# Side-chain changes in a minibinder against a bacterial Ser/Thr phosphatase

This site on a serine/threonine protein phosphatase from a Bacillota bacterium mixes aliphatic side chains, tyrosines, charges and loop backbone. The chemical problem is to cover such a surface while compensating the polar groups that lose their water.

Target sequence: MRVGGASDAGRVRKQNEDAFWFDERLLIVADGMGGHAAGDVAANLALNAARAAIAAESPGTGSREEVVRRAIAAANLEVYQRASGDPRLYGMGTTLTLAWIVEGRAVVGHVGDSRAYHATRERLLQLTADHSVVAELVRSGGLRESEAQFHPYRNLLTRAIGTAPHVEADVTSVDLGPGEALLLCTDGLTAVLDDAEIHRTLMEERDPQACALRLVEMANARGGPDNITAVVAVMEGR

Starting minibinder, 75 residues: GALYEIFFYLEDPALAAVIDEEVAPYRPNDDGIGRDVQQPGRPKRFRVVVRLKDVLPVLREVLENGAEEIPVVKL

This is the structural model for those sequences.
Amino acid sequence: MRVGGASDAGRVRKQNEDAFWFDERLLIVADGMGGHAAGDVAANLALNAARAAIAAESPGTGSREEVVRRAIAAANLEVYQRASGDPRLYGMGTTLTLAWIVEGRAVVGHVGDSRAYHATRERLLQLTADHSVVAELVRSGGLRESEAQFHPYRNLLTRAIGTAPHVEADVTSVDLGPGEALLLCTDGLTAVLDDAEIHRTLMEERDPQACALRLVEMANARGGPDNITAVVAVMEGR
Amino acid sequence: GALYEIFFYLEDPALAAVIDEEVAPYRPNDDGIGRDVQQPGRPKRFRVVVRLKDVLPVLREVLENGAEEIPVVKL
């Protein structure tokens, strides 16, 4: 796997409360929330706890899906416990989306409204479902999809890391063929770029680091209304 | 249907009674707004229980009447 990532505060926000990590086998994005830098604390705590939990797992101890669920549970508990008893951190939380890639198969764990996409030459597929109030209402028929995009409460989550002692993660997997890409991103990207623009960029810019930088640049060119993070992996053609 | 917990913070706890009155039409039972006793390390955190169809109007009432943050709306 060739990998790259980029993050920027955007053109409106004072601080970047997104966090990200990547190496050849593990991609992580987190979109932190909470007043006065508490979101930054939450995102980094969750990311570091999940990464440490995956790194500590012995080969052959259960499925990677089970390891990912435990890693997300560990991240949730770390953030939840840190917020307890510290008024400056009350209300902090974060999204967490990660992809653990072994032998061309990615296991994706997800809480919140950050996203993972699988890109082939033919299509861009969103692998994750947004855990947001508006997304839940659209799925139930209580809100039209066109209304959800610009809704005043579009950023309110139904699942988040650190807001309760337990959280249920979504876990799925995908096989990556040669030349196919995986994108993990926070909503600062998808709020301003549509799927066609994202797909074209992933297929045209084959260097993952340059691709991630271009996606962030494109989002900033559209006003950069939020923190923007993109992590890109491309399966090598062997 | 499914019930959702809207969690929110109030700097002034006296606002809880105002919010409780405004959201009373949406409550599925007689339980009012309460401090979140399941989160003992989080003072000034409150919750209200609503049906899915009432989440948006109750969010509006909660935010318009002084709630500072909504950490999560939980099933």

All structures and outcomes here are computed, and none is measured. Each candidate is compared with the working design, meaning the best so far.

## 1. Q39→I/R42→L

The Q39→I/R42→L variant is predicted to engage the target far less strongly than the starting design. Binder loop residue Q39 has no steady contact, and R42 only grazes target A83, Y90 and G91. The variant has no reliable pose, and those sparse contacts don't explain why.

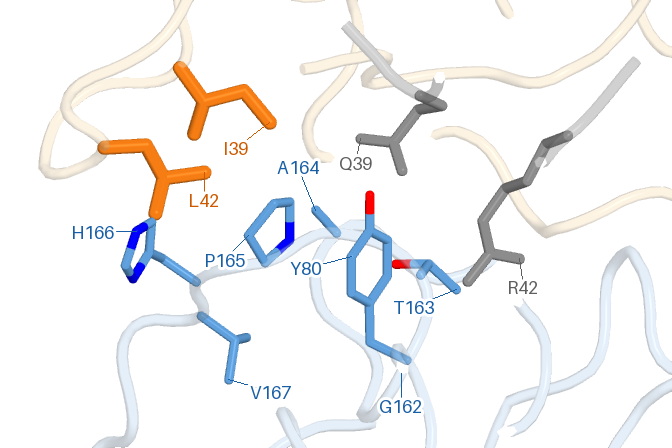
Q39→I/R42→L laid onto the earlier pose near target Y80, T163 and P165, with old side chains gray, new ones orange and target residues blue. Dashes in these pictures mark polar contacts in a single prediction; the discussion ignores those that don't recur across predictions.

## 2. R45→N/R60→L

Grafting R45→N/R60→L onto the working design greatly loosens its predicted grip. Binder R45, on strand 2, merely brushes target T163, as does R60, on helix 2, with target Y153. No convincing pose remains, and neither change can be singled out.

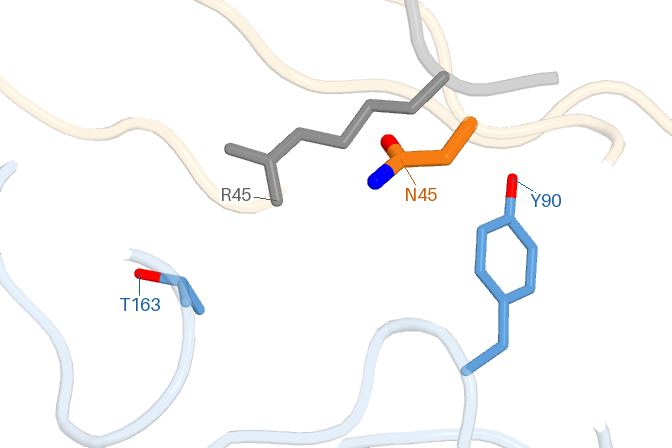
R45→N with target Y90 and T163.

## 3. P71→Q

Consider P71→Q. Predicted affinity rises sharply. The strand 3 proline has no lasting contact, whereas glutamine lies against target T163 and hydrogen-bonds to its backbone and side chain. Binder K74 also gains contact with target T158. Glutamine probably supplies the reach and polar groups that proline lacks, and it is carried forward.

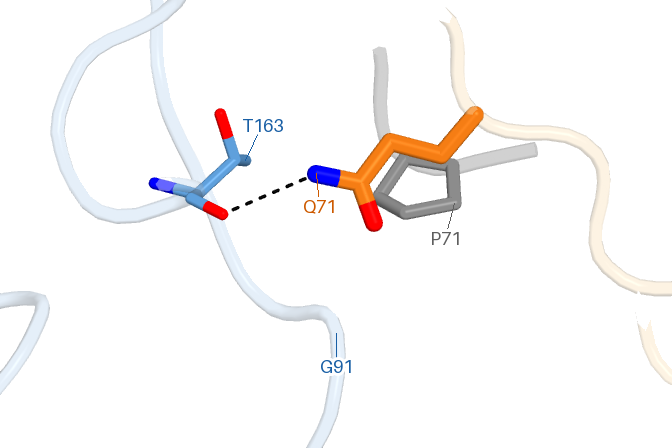
P71→Q with target G91 and T163.

## 4. Q38→L/L52→A

The Q38→L/L52→A variant is modelled as engaging far less strongly, with no dependable pose. In the working design, loop residue Q38 touches target P165, and L52 on helix 2 covers target E136 and L137. Alanine may be too short to do the same, although the pair doesn't isolate that effect.

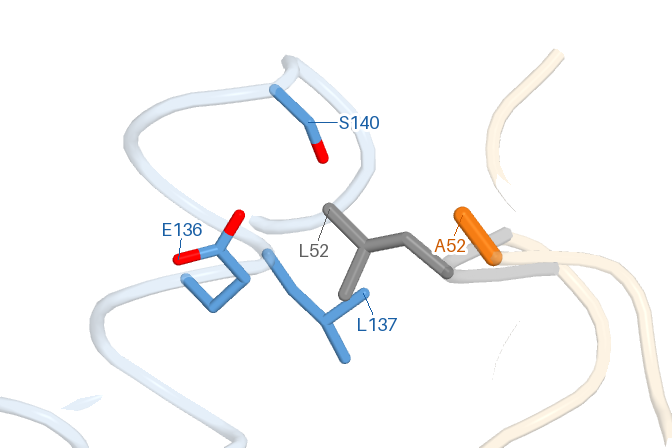
L52→A with target E136, L137 and S140.

## 5. Q71→S/V72→R

Adding Q71→S/V72→R loosens the computed grip severely, leaving no trustworthy pose. Serine may fall short of glutamine's hydrogen bonds to target T163, while arginine brings bulk and charge where binder V72 meets the nonpolar target V133. Either could be responsible.

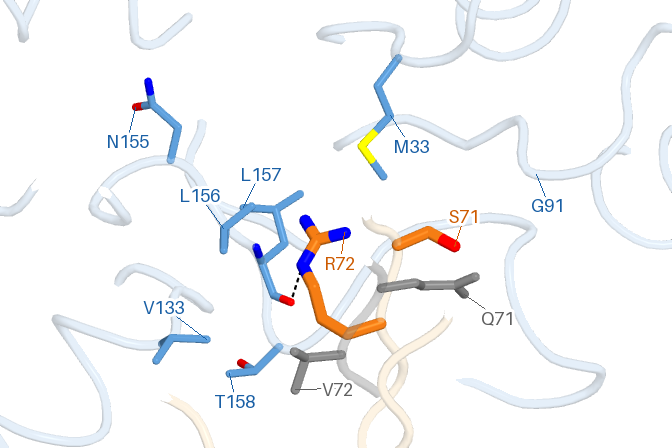
Q71→S/V72→R with target G91, V133, L156 and T158.

## 6. K74→E

Consider K74→E. Predicted affinity falls. This strand 3 position keeps its backbone hydrogen bond with target T158, and a salt bridge replaces the like-charge pairing with target R159. However, glutamate sits near target E136, and binder Y4 loses its hydrogen bond and packing there. The disturbance around E136 seems to outweigh the salt bridge.

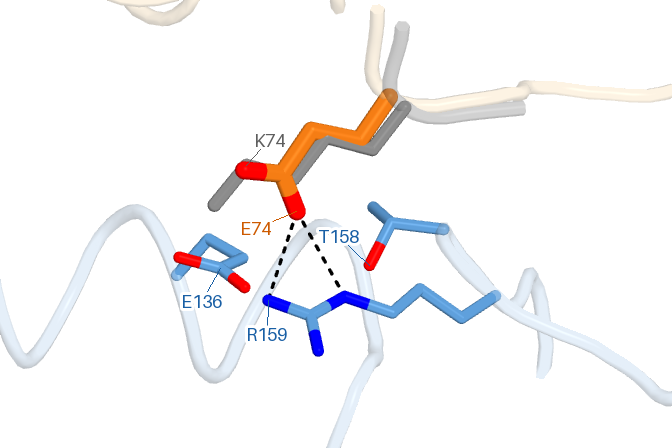
K74→E with target E136, T158 and R159.

## 7. L56→E/L63→F

The L56→E/L63→F variant is expected to engage less strongly. On helix 2, binder E56 hydrogen-bonds to target H151 but gives up leucine's contacts with target V133 and L137. Binder F63 still meets target Y153. Polar contacts appear elsewhere, while binder I70 leaves target L156. Lost nonpolar packing is a plausible cause.

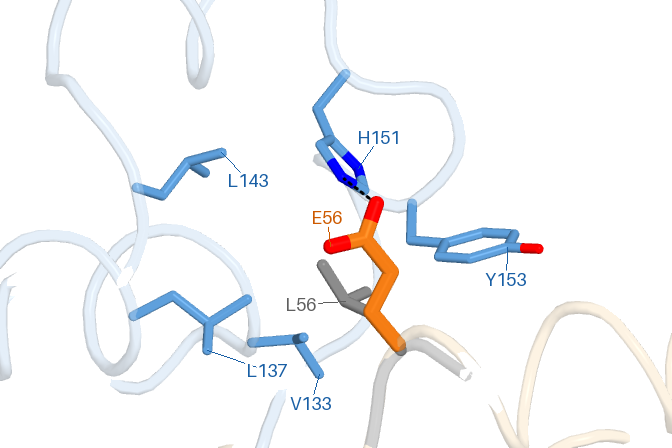
L56→E with target V133, L137, H151 and Y153.

## 8. L52→Y/V72→H

Grafting on L52→Y/V72→H greatly weakens the predicted grip, and no credible pose emerges. Binder L52 normally rests against target E136 and L137, and V72 against target V133. Larger, more polar rings may fit poorly at either position.

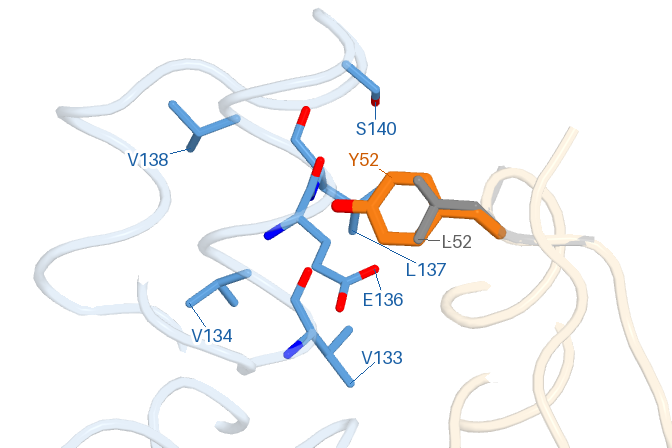
L52→Y laid onto the earlier pose, with target V133, E136, L137 and S140.

## 9. V55→I/R60→D

Take V55→I/R60→D, both on helix 2. Computed affinity rises. Isoleucine keeps valine's contact with target V133 and also reaches L137, although binder L56 lets go of V133. Where arginine only skims target Y153, aspartate packs against it and hydrogen-bonds through both backbone and side chain. Either change could account for the gain, and both are carried forward.

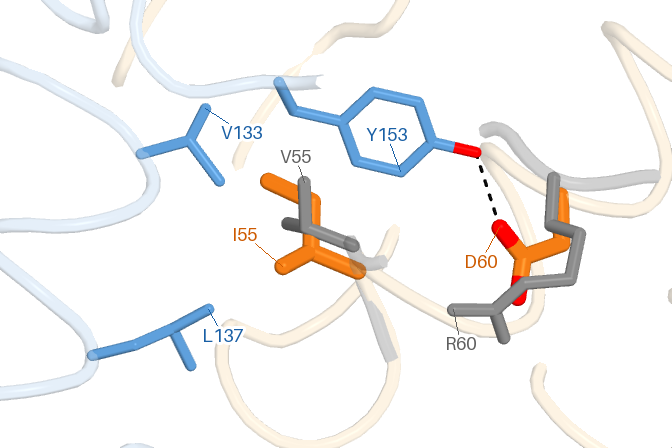
V55→I/R60→D with target V133, L137 and Y153.

## 10. V72→N

The V72→N variant is predicted to engage less strongly. Asparagine trades valine's packing against target V133 and T158 for a hydrogen bond to the target's L157 backbone, and binder Q71 gains one to the target's G91 backbone. Those bonds apparently don't repay the lost packing and the cost of dehydrating an amide.

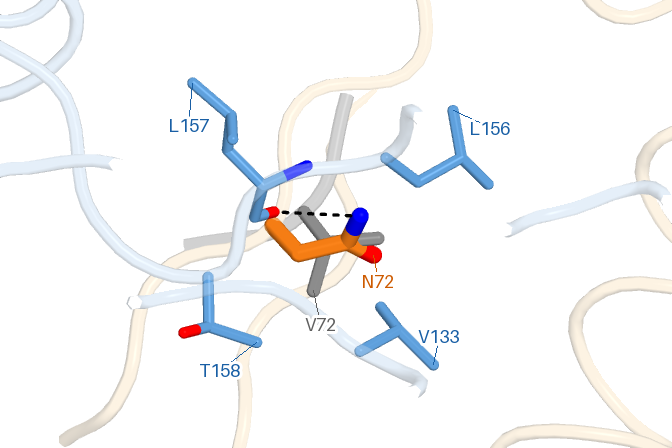
V72→N with target V133, L157 and T158.

## 11. L63→D

Introducing L63→D leaves the modelled grip about the same. Leucine rests on target Y153, which aspartate hardly reaches, but binder L59 gains a backbone hydrogen bond to that tyrosine. The effects may cancel, or the leucine may contribute little. The working design keeps L63.

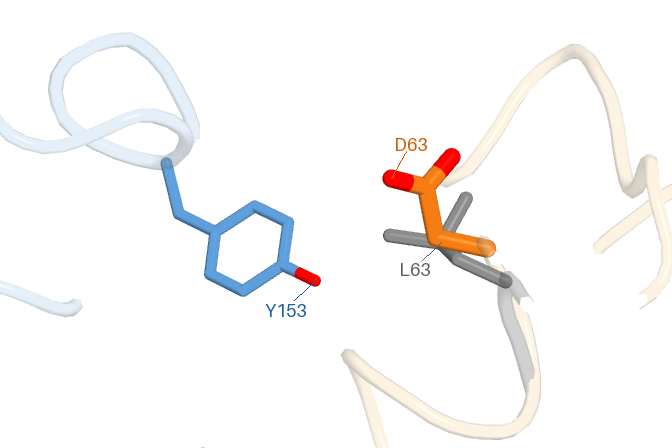
L63→D with target Y153.

## 12. Q38→D/Q39→E

Consider Q38→D/Q39→E. Predicted affinity is essentially unchanged. The binder's glutamines make only glancing contacts, Q38 with target Y80 and P165, and Q39 with target Y90 and G91. Afterwards D38 has no steady partner, E39 hydrogen-bonds to target Y80, and binder R42 and R45 gain tyrosine contacts. Competition from water may limit the benefit. Neither change is kept.

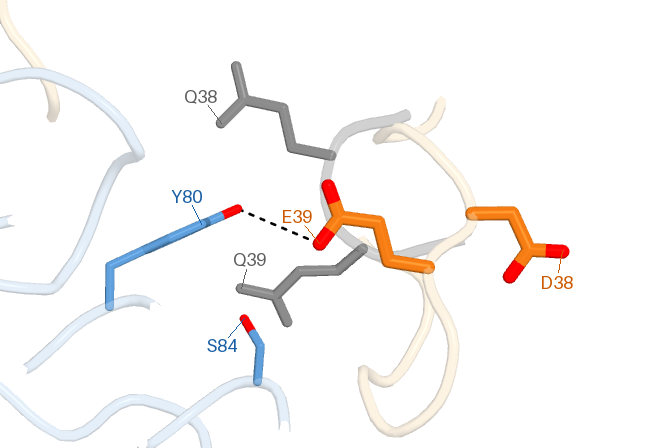
Q38→D/Q39→E with target Y80 and S84, the old binder laid onto the new pose.

## 13. F7→R/D36→V

The F7→R/D36→V variant is predicted to engage more strongly. On strand 1, binder F7 has no steady contact, but arginine hydrogen-bonds to the target's T163 backbone. Binder loop position 36 lacks a stable partner either way. Binder Q39 and R45 gain contacts with target Y90, and Q71 bonds to the target's G91 backbone. Arginine's reach is the visible explanation, though an indirect effect of valine is possible. Both are carried forward.

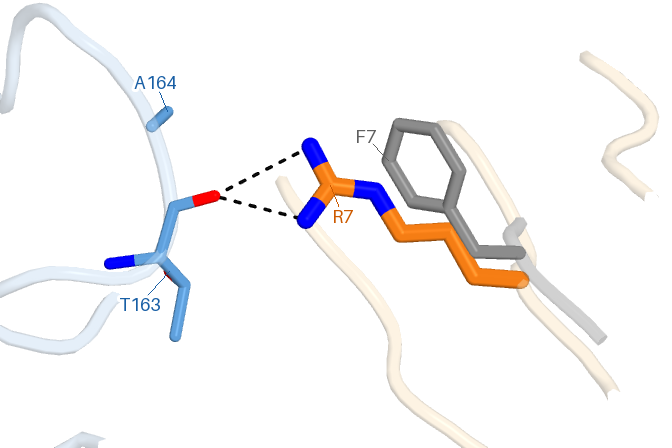
F7→R with target T163 and A164.

## 14. L56→V

Grafting on L56→V leaves the expected grip about level. Valine retains target H151 and Y153 but misses L137. Binder I55 also loses target L137, and V72 loses target T158. A smaller nonpolar side chain seems adequate despite this, but L56 stays.

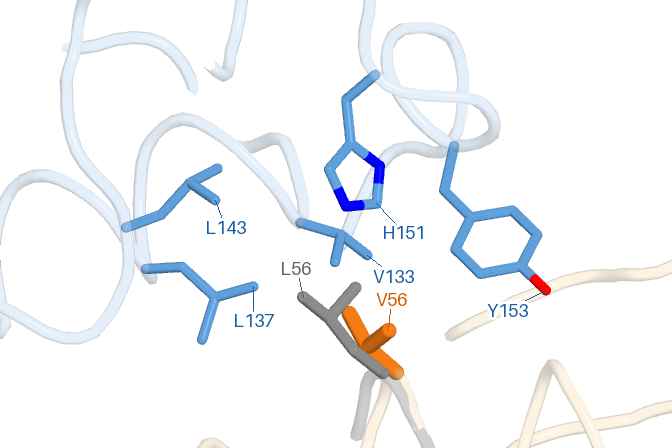
L56→V with target L137, H151 and Y153.

## 15. R45→Y

Take R45→Y. Modelled affinity stays about the same. Binder R45 now lies against target Y90, whereas tyrosine finds no lasting contact, which suggests that this packing is dispensable. The working design keeps R45.

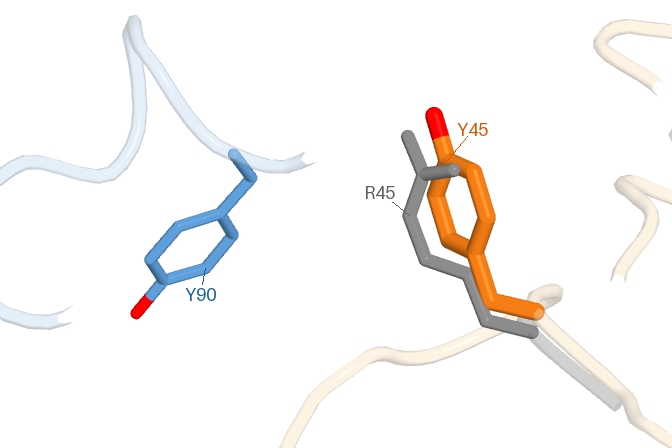
R45→Y with target Y90.

## 16. L59→W/I70→M

The L59→W/I70→M variant is computed to engage less strongly. Tryptophan on helix 2 meets target Y153 and L156 as leucine does, while methionine in the loop loses isoleucine's contact with L156. Binder I55 and V72 lose some packing, and D60 its backbone hydrogen bond to target Y153. The bulky ring may displace its neighbours, or flexible methionine may settle less well.

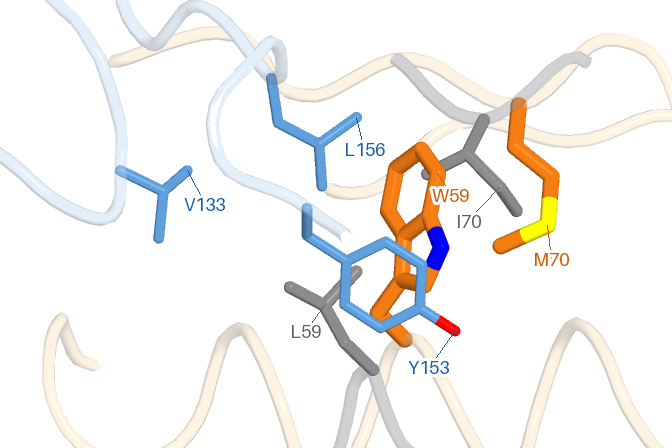
L59→W/I70→M with target V133, Y153 and L156.

## 17. R42→L/I55→M

Adding R42→L/I55→M leaves the predicted grip roughly unchanged. Leucine meets target Y90 as arginine does, so charge seems unnecessary there, and R42→L alone may not explain candidate 1. Methionine keeps target V133 but loses L137. Neither change is kept.

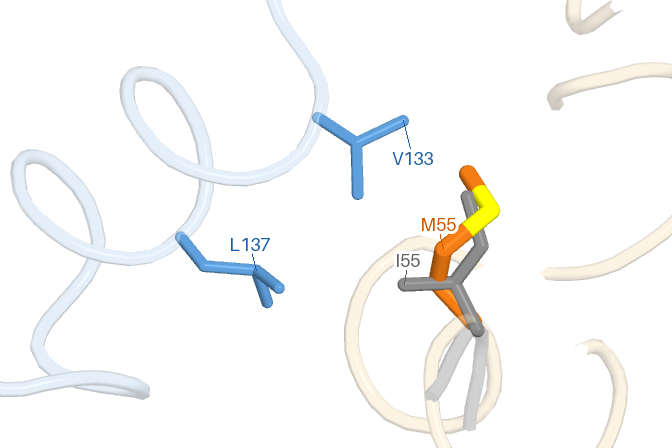
I55→M with target V133 and L137.

## What this target wants

The best design is candidate 13, which carries F7→R/D36→V/V55→I/R60→D/P71→Q. It has a confidently modelled interface and is predicted to bind far better than the start.

Final sequence: GALYEIRFYLEDPALAAVIDEEVAPYRPNDDGIGRVVQQPGRPKRFRVVVRLKDILPVLDEVLENGAEEIQVVKL

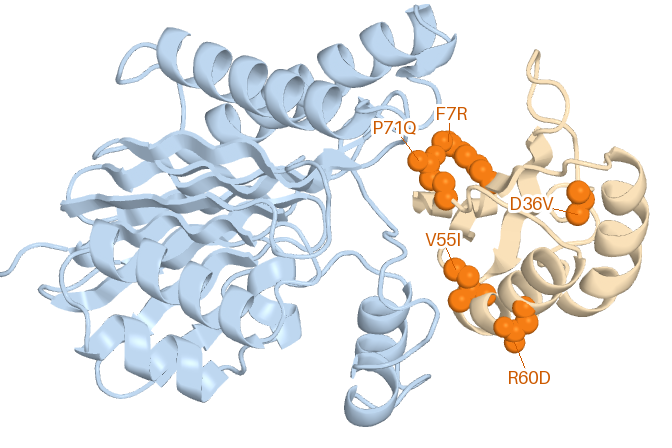
The whole final complex, with the target pale blue, the binder pale orange and side chains that differ from the start as orange spheres.

The predictions favor medium-sized aliphatic side chains at binder positions 52, 55, 56, 59, 70 and 72, covering target V133, L137, Y153 and L156. Around that patch they favor hydrogen bonds: binder Q71 near target G91 and T163 and, on evidence from paired changes, R7 to the target's T163 backbone and D60 to target Y153. They also favor keeping binder Y4 against target E136, and lysine over glutamate at binder position 74, whose backbone pairs with target T158.

Binder positions 38, 39, 42, 45 and 63 tolerate some changes, though each also appears in a losing pair. The predictions argue against putting charge, polar groups or bulky rings into the aliphatic patch, and against gaining a hydrogen bond or salt bridge at the expense of existing packing.